# Mutating a minibinder against a hemerythrin family protein

Target, a hemerythrin family protein from a Bacteroidales bacterium: MSNCKTIVWSEELTVNEGRIDNQHKEIFEIINSFVFENEINSGAAKLAELLSKLTDYSLVHFKEEEHYMKVNKFPHIAEHRALHKYYIKRVALFNLNYSNIIPTNSDEVCEFLIKWWIKHILEQDFKYKLHIDQIR

Starting binder, a 64-residue minibinder: NNDDDDDDLEYEAAYLIVPFAKRRYGKSPMTKKEFLKEFEEFLKEEGFSPEEIKELMDIVKEIL

Modelled complex:
């Protein structure tokens, strides 16, 4: 059974900031579109289009999130930003592979997206959530 | 250009791959060598300096 299954945002994932929570929900919707198109075997071009959309949105989200951390004086912004850079590089590589440059396993891409986002929110975004909650 | 935001070539390299990949949708597969050649030409078309192109290509090669 594939680990490529739809994901659902729940209140357990809140970072106590509605704009960022809404961006995480939108990211989950794009990932769920990838899960669906992968399940119905839509082909490399469609999956590459979804990865491009995810990359565009993630860049906007990361810049807004990094600004939110900066305004709230989160002390570990550089470490957090490094994790965003790693993600963007990995997704860019997957996007190239689906543009008929280098073959890749779409289930591997799907598992990476799901695992990275849930883990990143719960383990890394929660660090700035806890910091900011203390100073509010 | 903001002074604080100019130095993240890793974000810029990854971001530039998106429009390049979009122009390749539906075209025949490329080898890694062919990709690197076409991507470098793409960067020249976008107006990057030779020094910027070298730095961006080094990052992309590391990604591949």
């Amino acid at each position: 059974m594939s680990n490529c299954k739809t994901i659902v945002w729940s209140e357990e994932l809140t970072v106590n900031e509605g704009r960022i929570d809404n961006q995480h929900k939108e990211i989950f919707e794009i990932i769920n579109s990838f899960v669906f198109e992968n399940e119905i075997n839509s082909g490399a071009a469609k999956l590459a289009e979804l990865l491009s959309k995810l990359t565009d949105y993630s860049l906007v989200h990361f810049k807004e999130e990094e600004h939110y951390m900066k305004v709230n004086k989160f002390p570990h912004i550089a470490e957090h930003r490094a994790l965003h850079k790693y993600y963007i590089k990995r997704v860019a590589l997957f996007n190239l592979n689906y543009s008929n440059i280098i073959p890749t396993n779409s289930d591997e891409v799907c598992e990476f997206l799901i695992k990275w986002w849930i883990k990143h929110i719960l383990e890394q975004d929660f660090k700035y959530k806890l910091h900011i909650d203390q100073i509010r | 250009n903001n002074d604080d935001d100019d130095d993240d070539l890793e974000y810029e390299a990854a971001y530039l791959i998106v429009p390049f990949a979009k122009r390749r949708y539906g075209k025949s597969p490329m080898t890694k060598k062919e990709f690197l050649k076409e991507f470098e030409e793409f960067l020249k078309e976008e107006g990057f300096s030779p020094e910027e192109i070298k730095e961006l290509m080094d990052i992309v090669k590391e990604i591949l």

The site is mostly helical. It runs from a charged end (target Glu66, Arg81, Lys85 and Lys89), across a nonpolar middle (target Leu59, Ile88, Ala92, Leu93 and Leu96), to an edge formed by target Ala48, Ser52, Ser99, Asn100 and Ile101. The binder lays helix 1 along this surface, with further contacts from the following loop and from helices 2 and 3.

All structures and binding effects described here are predictions, and none has been measured. Each candidate adds mutations to the reference, the best binder so far, and is compared with it.

## Helix 1 and the loop beside target Ser52

The first candidate combines p.Leu16Gln and p.Tyr25Arg. Binder Leu16, in helix 1, has no lasting target contact. Tyr25, in the loop, rests against target Ala48 and Glu49 and hydrogen-bonds to the Ala48 backbone. The pair comes out ahead in the prediction and becomes the reference. Arg25 keeps both Ala48 interactions, gives up Glu49 and adds a hydrogen bond to target Ser52, while Gln16 stays off the interface. Arginine's reach and multiple hydrogen-bond donors probably suit this edge, though neither mutation is tested alone.

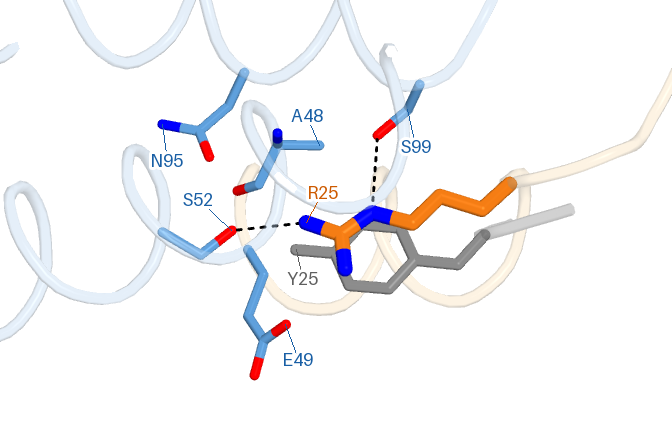
The p.Tyr25Arg site, with the old side chain in gray, the new one in orange, and target Ala48, Glu49 and Ser52 among the residues in blue. These views use one predicted model apiece and draw its polar contacts as dashes; the text follows the consensus of the predictions, so the two can differ.

Next, p.Val18Arg replaces a helix 1 valine that sits against target Thr55. The result is a poorer predicted binder, with no reliable placement on the target. A long, charged side chain probably fits badly where a compact nonpolar one meets the target helix.

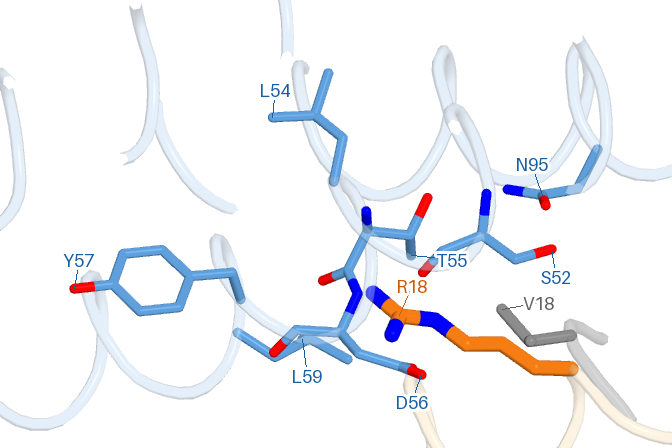
The p.Val18Arg variant laid onto the earlier pose, near target Ser52, Thr55 and Asp56.

## The contacts around target Ile101, Ile102 and Leu59

One candidate carries p.Asp7His, p.Lys27Arg and p.Leu64Tyr. In helix 1, Asp7 forms a salt bridge with target Arg81; loop residue Lys27 grazes target Asn100; and the terminal Leu64 lies against target Ile102. It comes out behind in the prediction. Its binding mode is uncertain, so the removal of the charge facing Arg81 is only one possible cause.

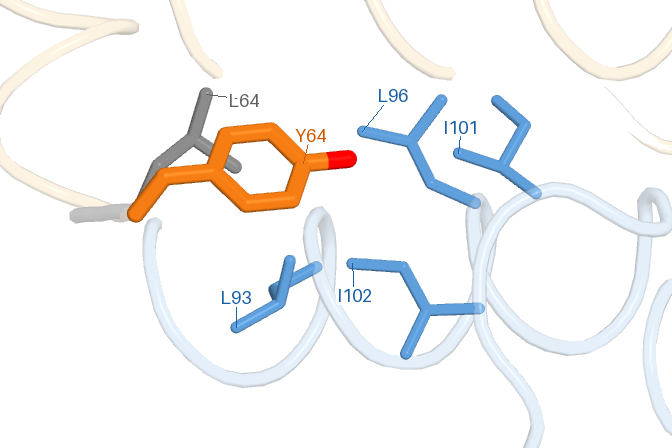
The p.Leu64Tyr site beside target Leu93, Leu96, Ile101 and Ile102.

The mutations p.Ser28Val, p.Met30Phe and p.Lys32Arg span the loop and the start of helix 2. Binder Ser28 has no regular partner, Met30 contacts target Ile101, and Lys32 contacts target Ile102. This too is a poorer predicted binder, and it lacks a dependable pose. A rigid ring may fit less easily than flexible methionine, but the three effects cannot be separated.

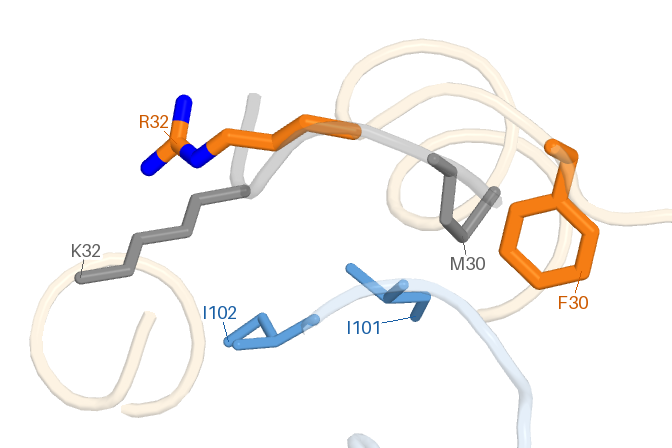
Binder p.Met30Phe and p.Lys32Arg with target Ile101 and Ile102.

In helix 1, p.Tyr15Ala removes a ring that leans on target Leu59. The candidate is a better predicted binder, and Ala15 is carried forward. Alanine only brushes Leu59, while binder Asp4 gains a salt bridge to target Lys70. The smaller side chain may let the helix settle more favorably, even at the cost of local contact.

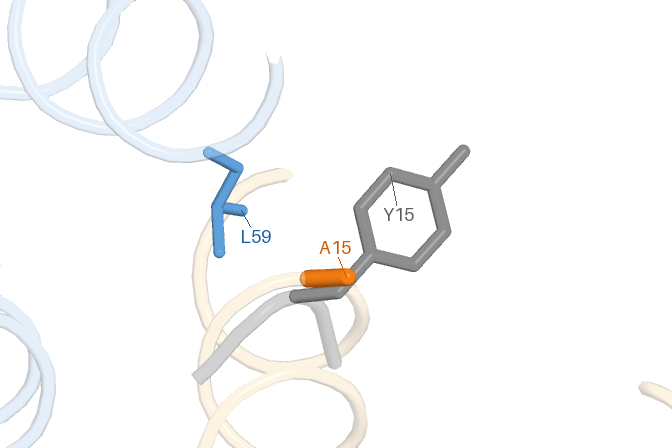
The p.Tyr15Ala site opposite target Leu59.

Another candidate joins p.Lys32Phe, p.Phe35Tyr and p.Leu64Tyr. In helix 2, Lys32 meets target Ile102, and Phe35 covers target Leu96 and Ile101. Binder Leu64 lightly touches target Leu93, Leu96 and Ile102. The combination comes out far behind in the prediction. Tyr35 keeps Ile101 but trades Leu96 for target Ser99, hydrogen-bonding to its backbone. Phe32 just reaches Ile101, and Tyr64 rests on Leu93 and Ile102. Binder Asp4 loses its salt bridge, and binder Ala21 its backbone hydrogen bond to Ser99, suggesting that the added bulk shifts the binder.

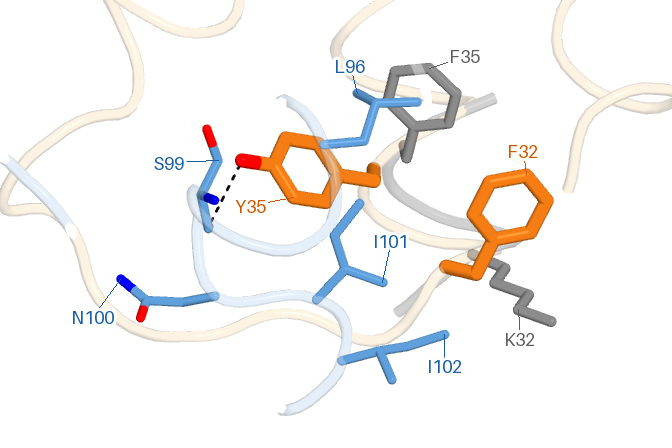
Binder p.Phe35Tyr and p.Lys32Phe near target Leu96, Ser99, Ile101 and Ile102.

With p.Lys32Arg and p.Leu64Ala, the same two neighbors of target Ile102 change while binder Phe35 stays. This gives a poorer predicted binder. Neither new residue holds a target contact, so lost packing around Ile102 is a plausible reason.

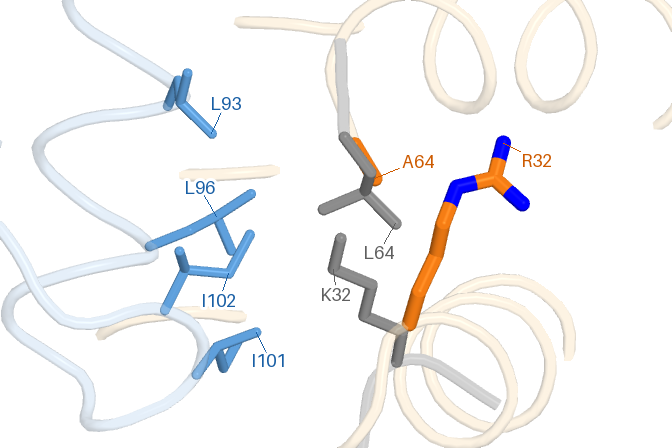
Binder p.Leu64Ala and p.Lys32Arg near target Leu93, Leu96 and Ile102.

## Along helix 1, from the charged end to the loop

The pair p.Glu10Asp and p.Met30Leu alters a helix 1 glutamate lying against target Lys85 and Lys89, and the loop methionine on target Ile101. It comes out about level in the prediction, and the reference stays. Asp10 forms salt bridges with both lysines, whereas Leu30 only skims target Asn100 and Ile101. Better charge pairing may offset weaker packing.

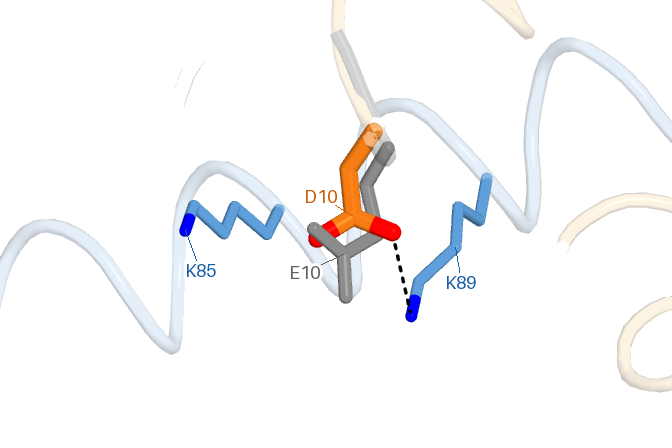
The p.Glu10Asp site with target Lys85 and Lys89.

Next come p.Ala14Pro, p.Ile17Val and p.Arg25Val. Binder Ala14 lightly contacts target Leu59, Ile88 and Ala92; Ile17 sits on target Ala92 and Leu96; and Arg25 bonds to target Ala48 and Ser52. The candidate is a far poorer predicted binder and has no trustworthy pose. Proline tends to disrupt helices, and a valine side chain cannot make arginine's hydrogen bonds, so several causes are plausible.

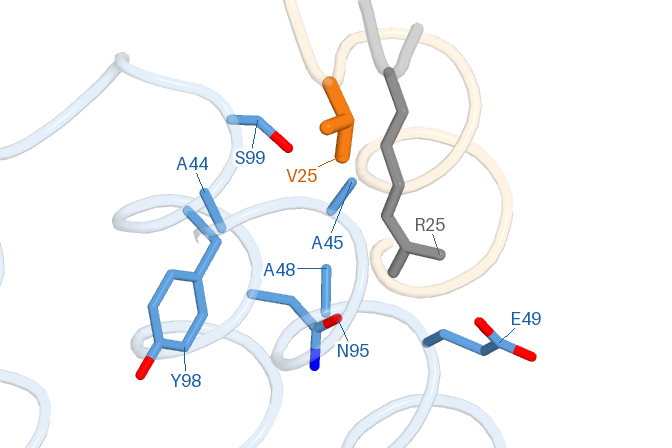
The p.Arg25Val site near target Ala48, Glu49, Asn95 and Ser99.

A further candidate pairs p.Tyr11Ala with p.Pro29Leu. In helix 1, Tyr11 nestles among target Leu59, Phe62, Lys63, Glu66, His84, Lys85 and Ile88, and hydrogen-bonds to Glu66. Loop residue Pro29 touches target Asn100. In the prediction, the pair comes out far behind. No clear binding mode emerges; emptying the tyrosine's pocket is the likeliest cause, though the loop change may contribute.

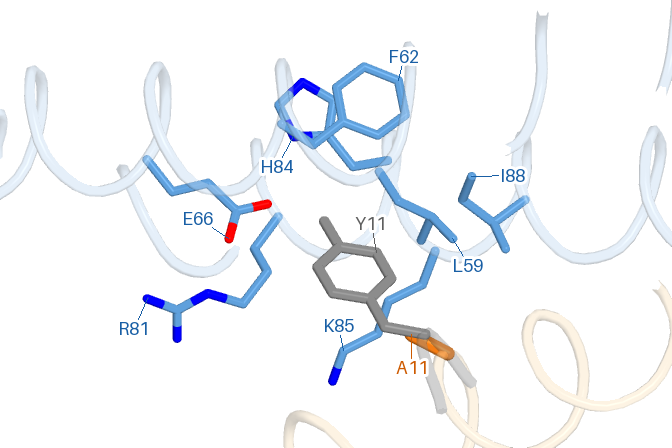
The p.Tyr11Ala site among target Leu59, Phe62, Glu66, His84 and Ile88.

Serines enter with p.Ala14Ser and p.Phe35Ser, replacing the alanine near target Leu59, Ile88 and Ala92 and the ring on target Leu96 and Ile101. A much poorer predicted binder results, and its position on the target is unresolved. Small polar groups probably suit these nonpolar surroundings badly.

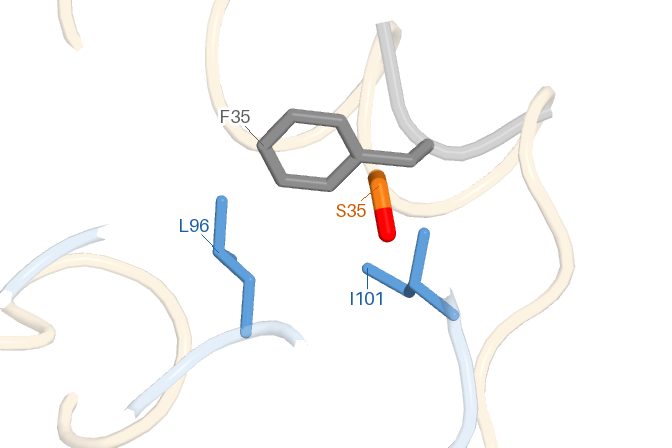
The p.Phe35Ser variant laid onto the earlier pose, beside target Leu96 and Ile101.

Both p.Ala15Gly and p.Ala21Tyr fall in helix 1. Binder Ala15 grazes target Leu59, while Ala21 sits against target Asn95 and hydrogen-bonds through its backbone to target Ser99. This candidate comes out far behind in the prediction. Gly15 still grazes Leu59. Tyr21 lies on target Ala48 and Ser99, and binder Arg25 loses its Ala48 packing and its bond to target Ser52. The ring seems to crowd out the arginine, and glycine may also loosen the helix.

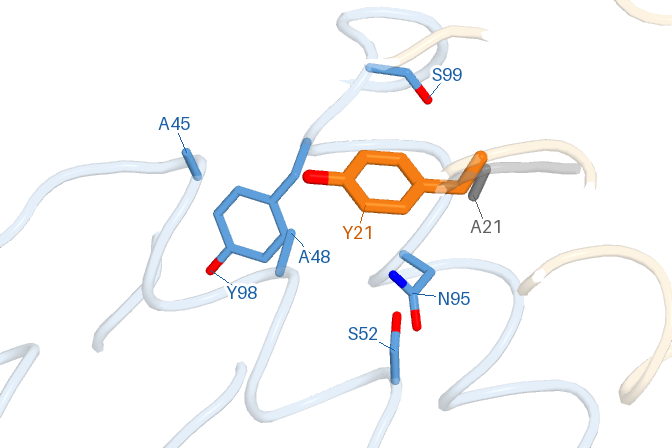
The p.Ala21Tyr site near target Ala48, Ser52, Asn95 and Ser99.

The mutation p.Tyr11Ala returns with p.Pro29Ile, again replacing the pocket tyrosine bonded to target Glu66 and the proline on target Asn100. It is a far poorer predicted binder, without a reliable pose. The repeat points toward Tyr11, although both candidates also remove a proline that may shape the loop.

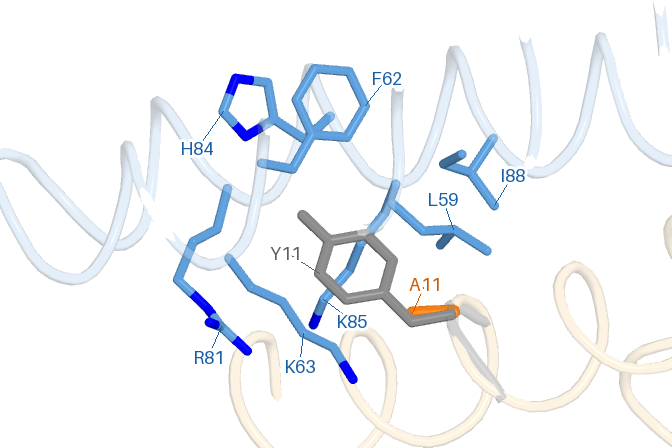
The p.Tyr11Ala variant laid onto the earlier pose, among target Leu59, Phe62, His84 and Ile88.

## Helix 3 and the contacts at target Lys89 and Asn100

Each helix changes with p.Glu10Asp, p.Phe35Leu and p.Ile59Thr. Binder Glu10 lies against target Lys85 and Lys89, Phe35 covers target Leu96 and Ile101, and Ile59 has no persistent contact. The set comes out ahead in the prediction and becomes the reference. Asp10 adds a salt bridge to Lys89, Leu35 meets target Asn100, and Thr59 stays off the interface. Binder Pro29 leaves Asn100, which now hydrogen-bonds to binder Arg24 and the Met30 backbone, while binder Arg25 bonds to target Ser99. Charge pairing and a resettled loop may both help, but no single mutation can take the credit.

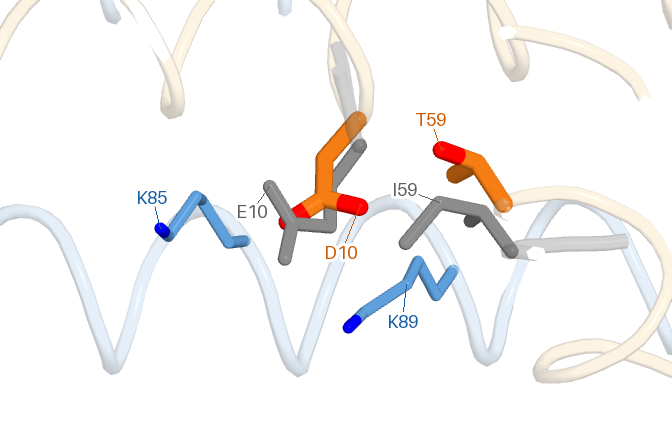
Binder p.Glu10Asp and p.Ile59Thr, shown with target Lys85 and Lys89.

In helix 1, p.Ala15Val and p.Arg24Gln change the alanine that brushes target Leu59 and the arginine bonded to target Asn100. Together they make a far poorer predicted binder. Val15 presses on Leu59, and Gln24 only skims target Ser99. Binder Ala21 gains contact with target Leu96, but Tyr11 loses its packing against target Phe62, Glu66 and His84. Valine may lever the tyrosine from its pocket, compounding the lost hydrogen bond.

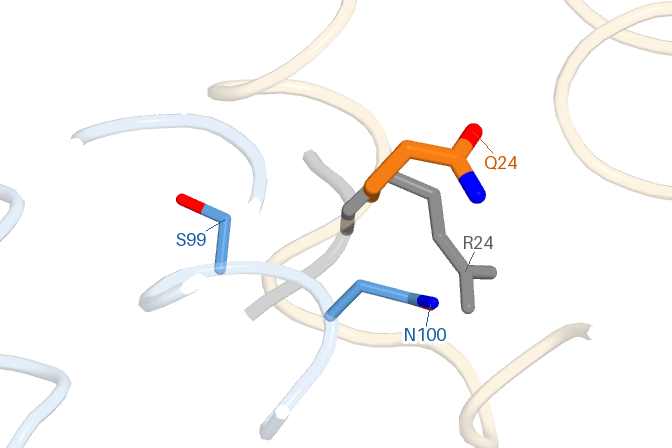
The p.Arg24Gln site beside target Ser99 and Asn100.

Another set comprises p.Asp4Glu, p.Ala15Leu and p.Ile63Val. Near the binder's N-terminus, Asp4 lightly touches target Lys70 and Arg81. Ala15 grazes target Leu59, and Ile63 in helix 3 rests on target Lys89 and Leu93. The candidate comes out far behind in the prediction. Glu4 skims target Arg81 and Lys85, and Val63 keeps only Leu93. Leu15 takes over Leu59 from binder Tyr11, and binder Asp10 loses its Lys85 packing and Lys89 salt bridge. New contacts, including a salt bridge from binder Lys22 to target Asp56, apparently do not compensate. Bulk at position 15 may again displace helix 1.

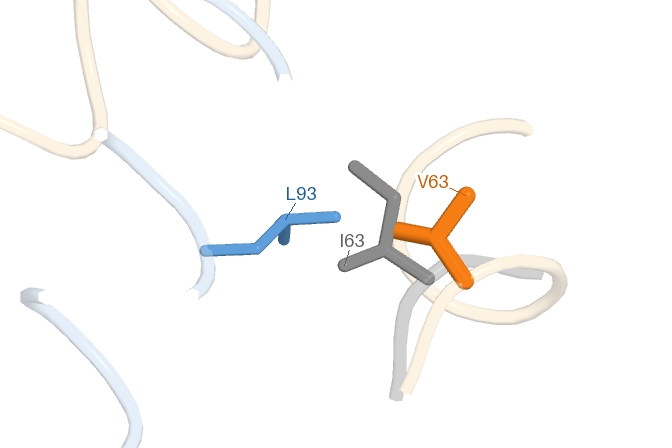
The p.Ile63Val site by target Leu93, with the old binder laid onto the new pose.

In helix 3, p.Val60Met and p.Lys61Arg replace residues with no stable target contact. This candidate is a better predicted binder, and both mutations are kept. Met60 reaches target Leu96, while Arg61 remains without a partner. Binder Glu62 gains a salt bridge to target Lys89, and Leu35 leaves target Asn100. Methionine's longer nonpolar chain is the likelier contributor, though it is not tested alone.

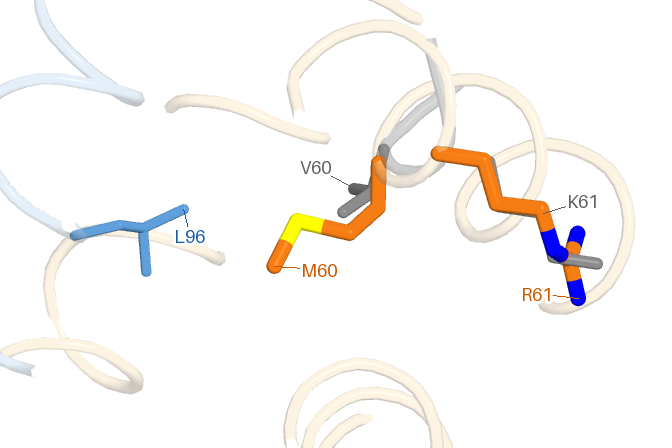
Binder p.Val60Met and p.Lys61Arg with target Leu96.

## The whole interface

That candidate is the best overall, a far better predicted binder than the starting design, with a confidently modelled interface. It carries p.Glu10Asp, p.Tyr15Ala, p.Leu16Gln, p.Tyr25Arg, p.Phe35Leu, p.Ile59Thr, p.Val60Met and p.Lys61Arg.

Final binder: NNDDDDDDLDYEAAAQIVPFAKRRRGKSPMTKKELLKEFEEFLKEEGFSPEEIKELMDTMREIL

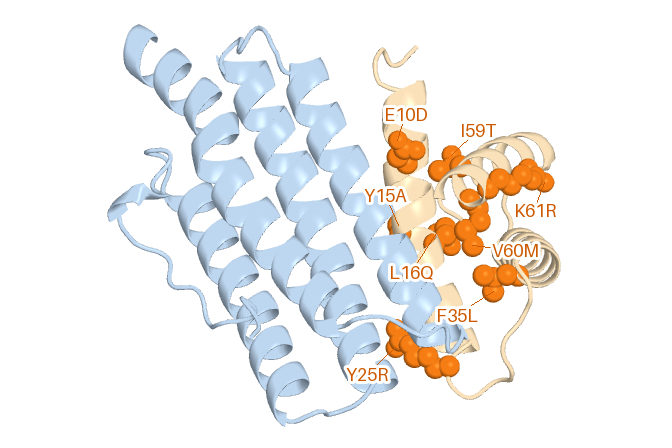
The final complex, with the target in pale blue, the binder in pale orange and the side chains that differ from the start as orange spheres.

At the charged end, the predictions favor acidic binder residues at positions 4, 7, 10 and 62, facing target Arg81, Lys85 and Lys89. Beside them, binder Tyr11 fills a pocket and bonds to target Glu66. Across the middle, they favor alanine at binder positions 14 and 15, compact Val18, and nonpolar Ile17, Phe20, Met60 and Ile63 over target Ala92, Leu93 and Leu96. At the far edge, they favor a small residue at binder position 21 and long hydrogen-bond donors at 24 and 25, reaching target Ala48, Ser52, Asn95, Ser99 and Asn100.

The predictions disfavor arginine at binder position 18 and tyrosine at 15. Combined mutations suggest, less firmly, avoiding the loss of Tyr11 or of the arginines at 24 and 25, proline or serine at 14, added bulk at 15 or 21, hydroxyl-bearing side chains at 35, and the replacements tried at 32 and 64.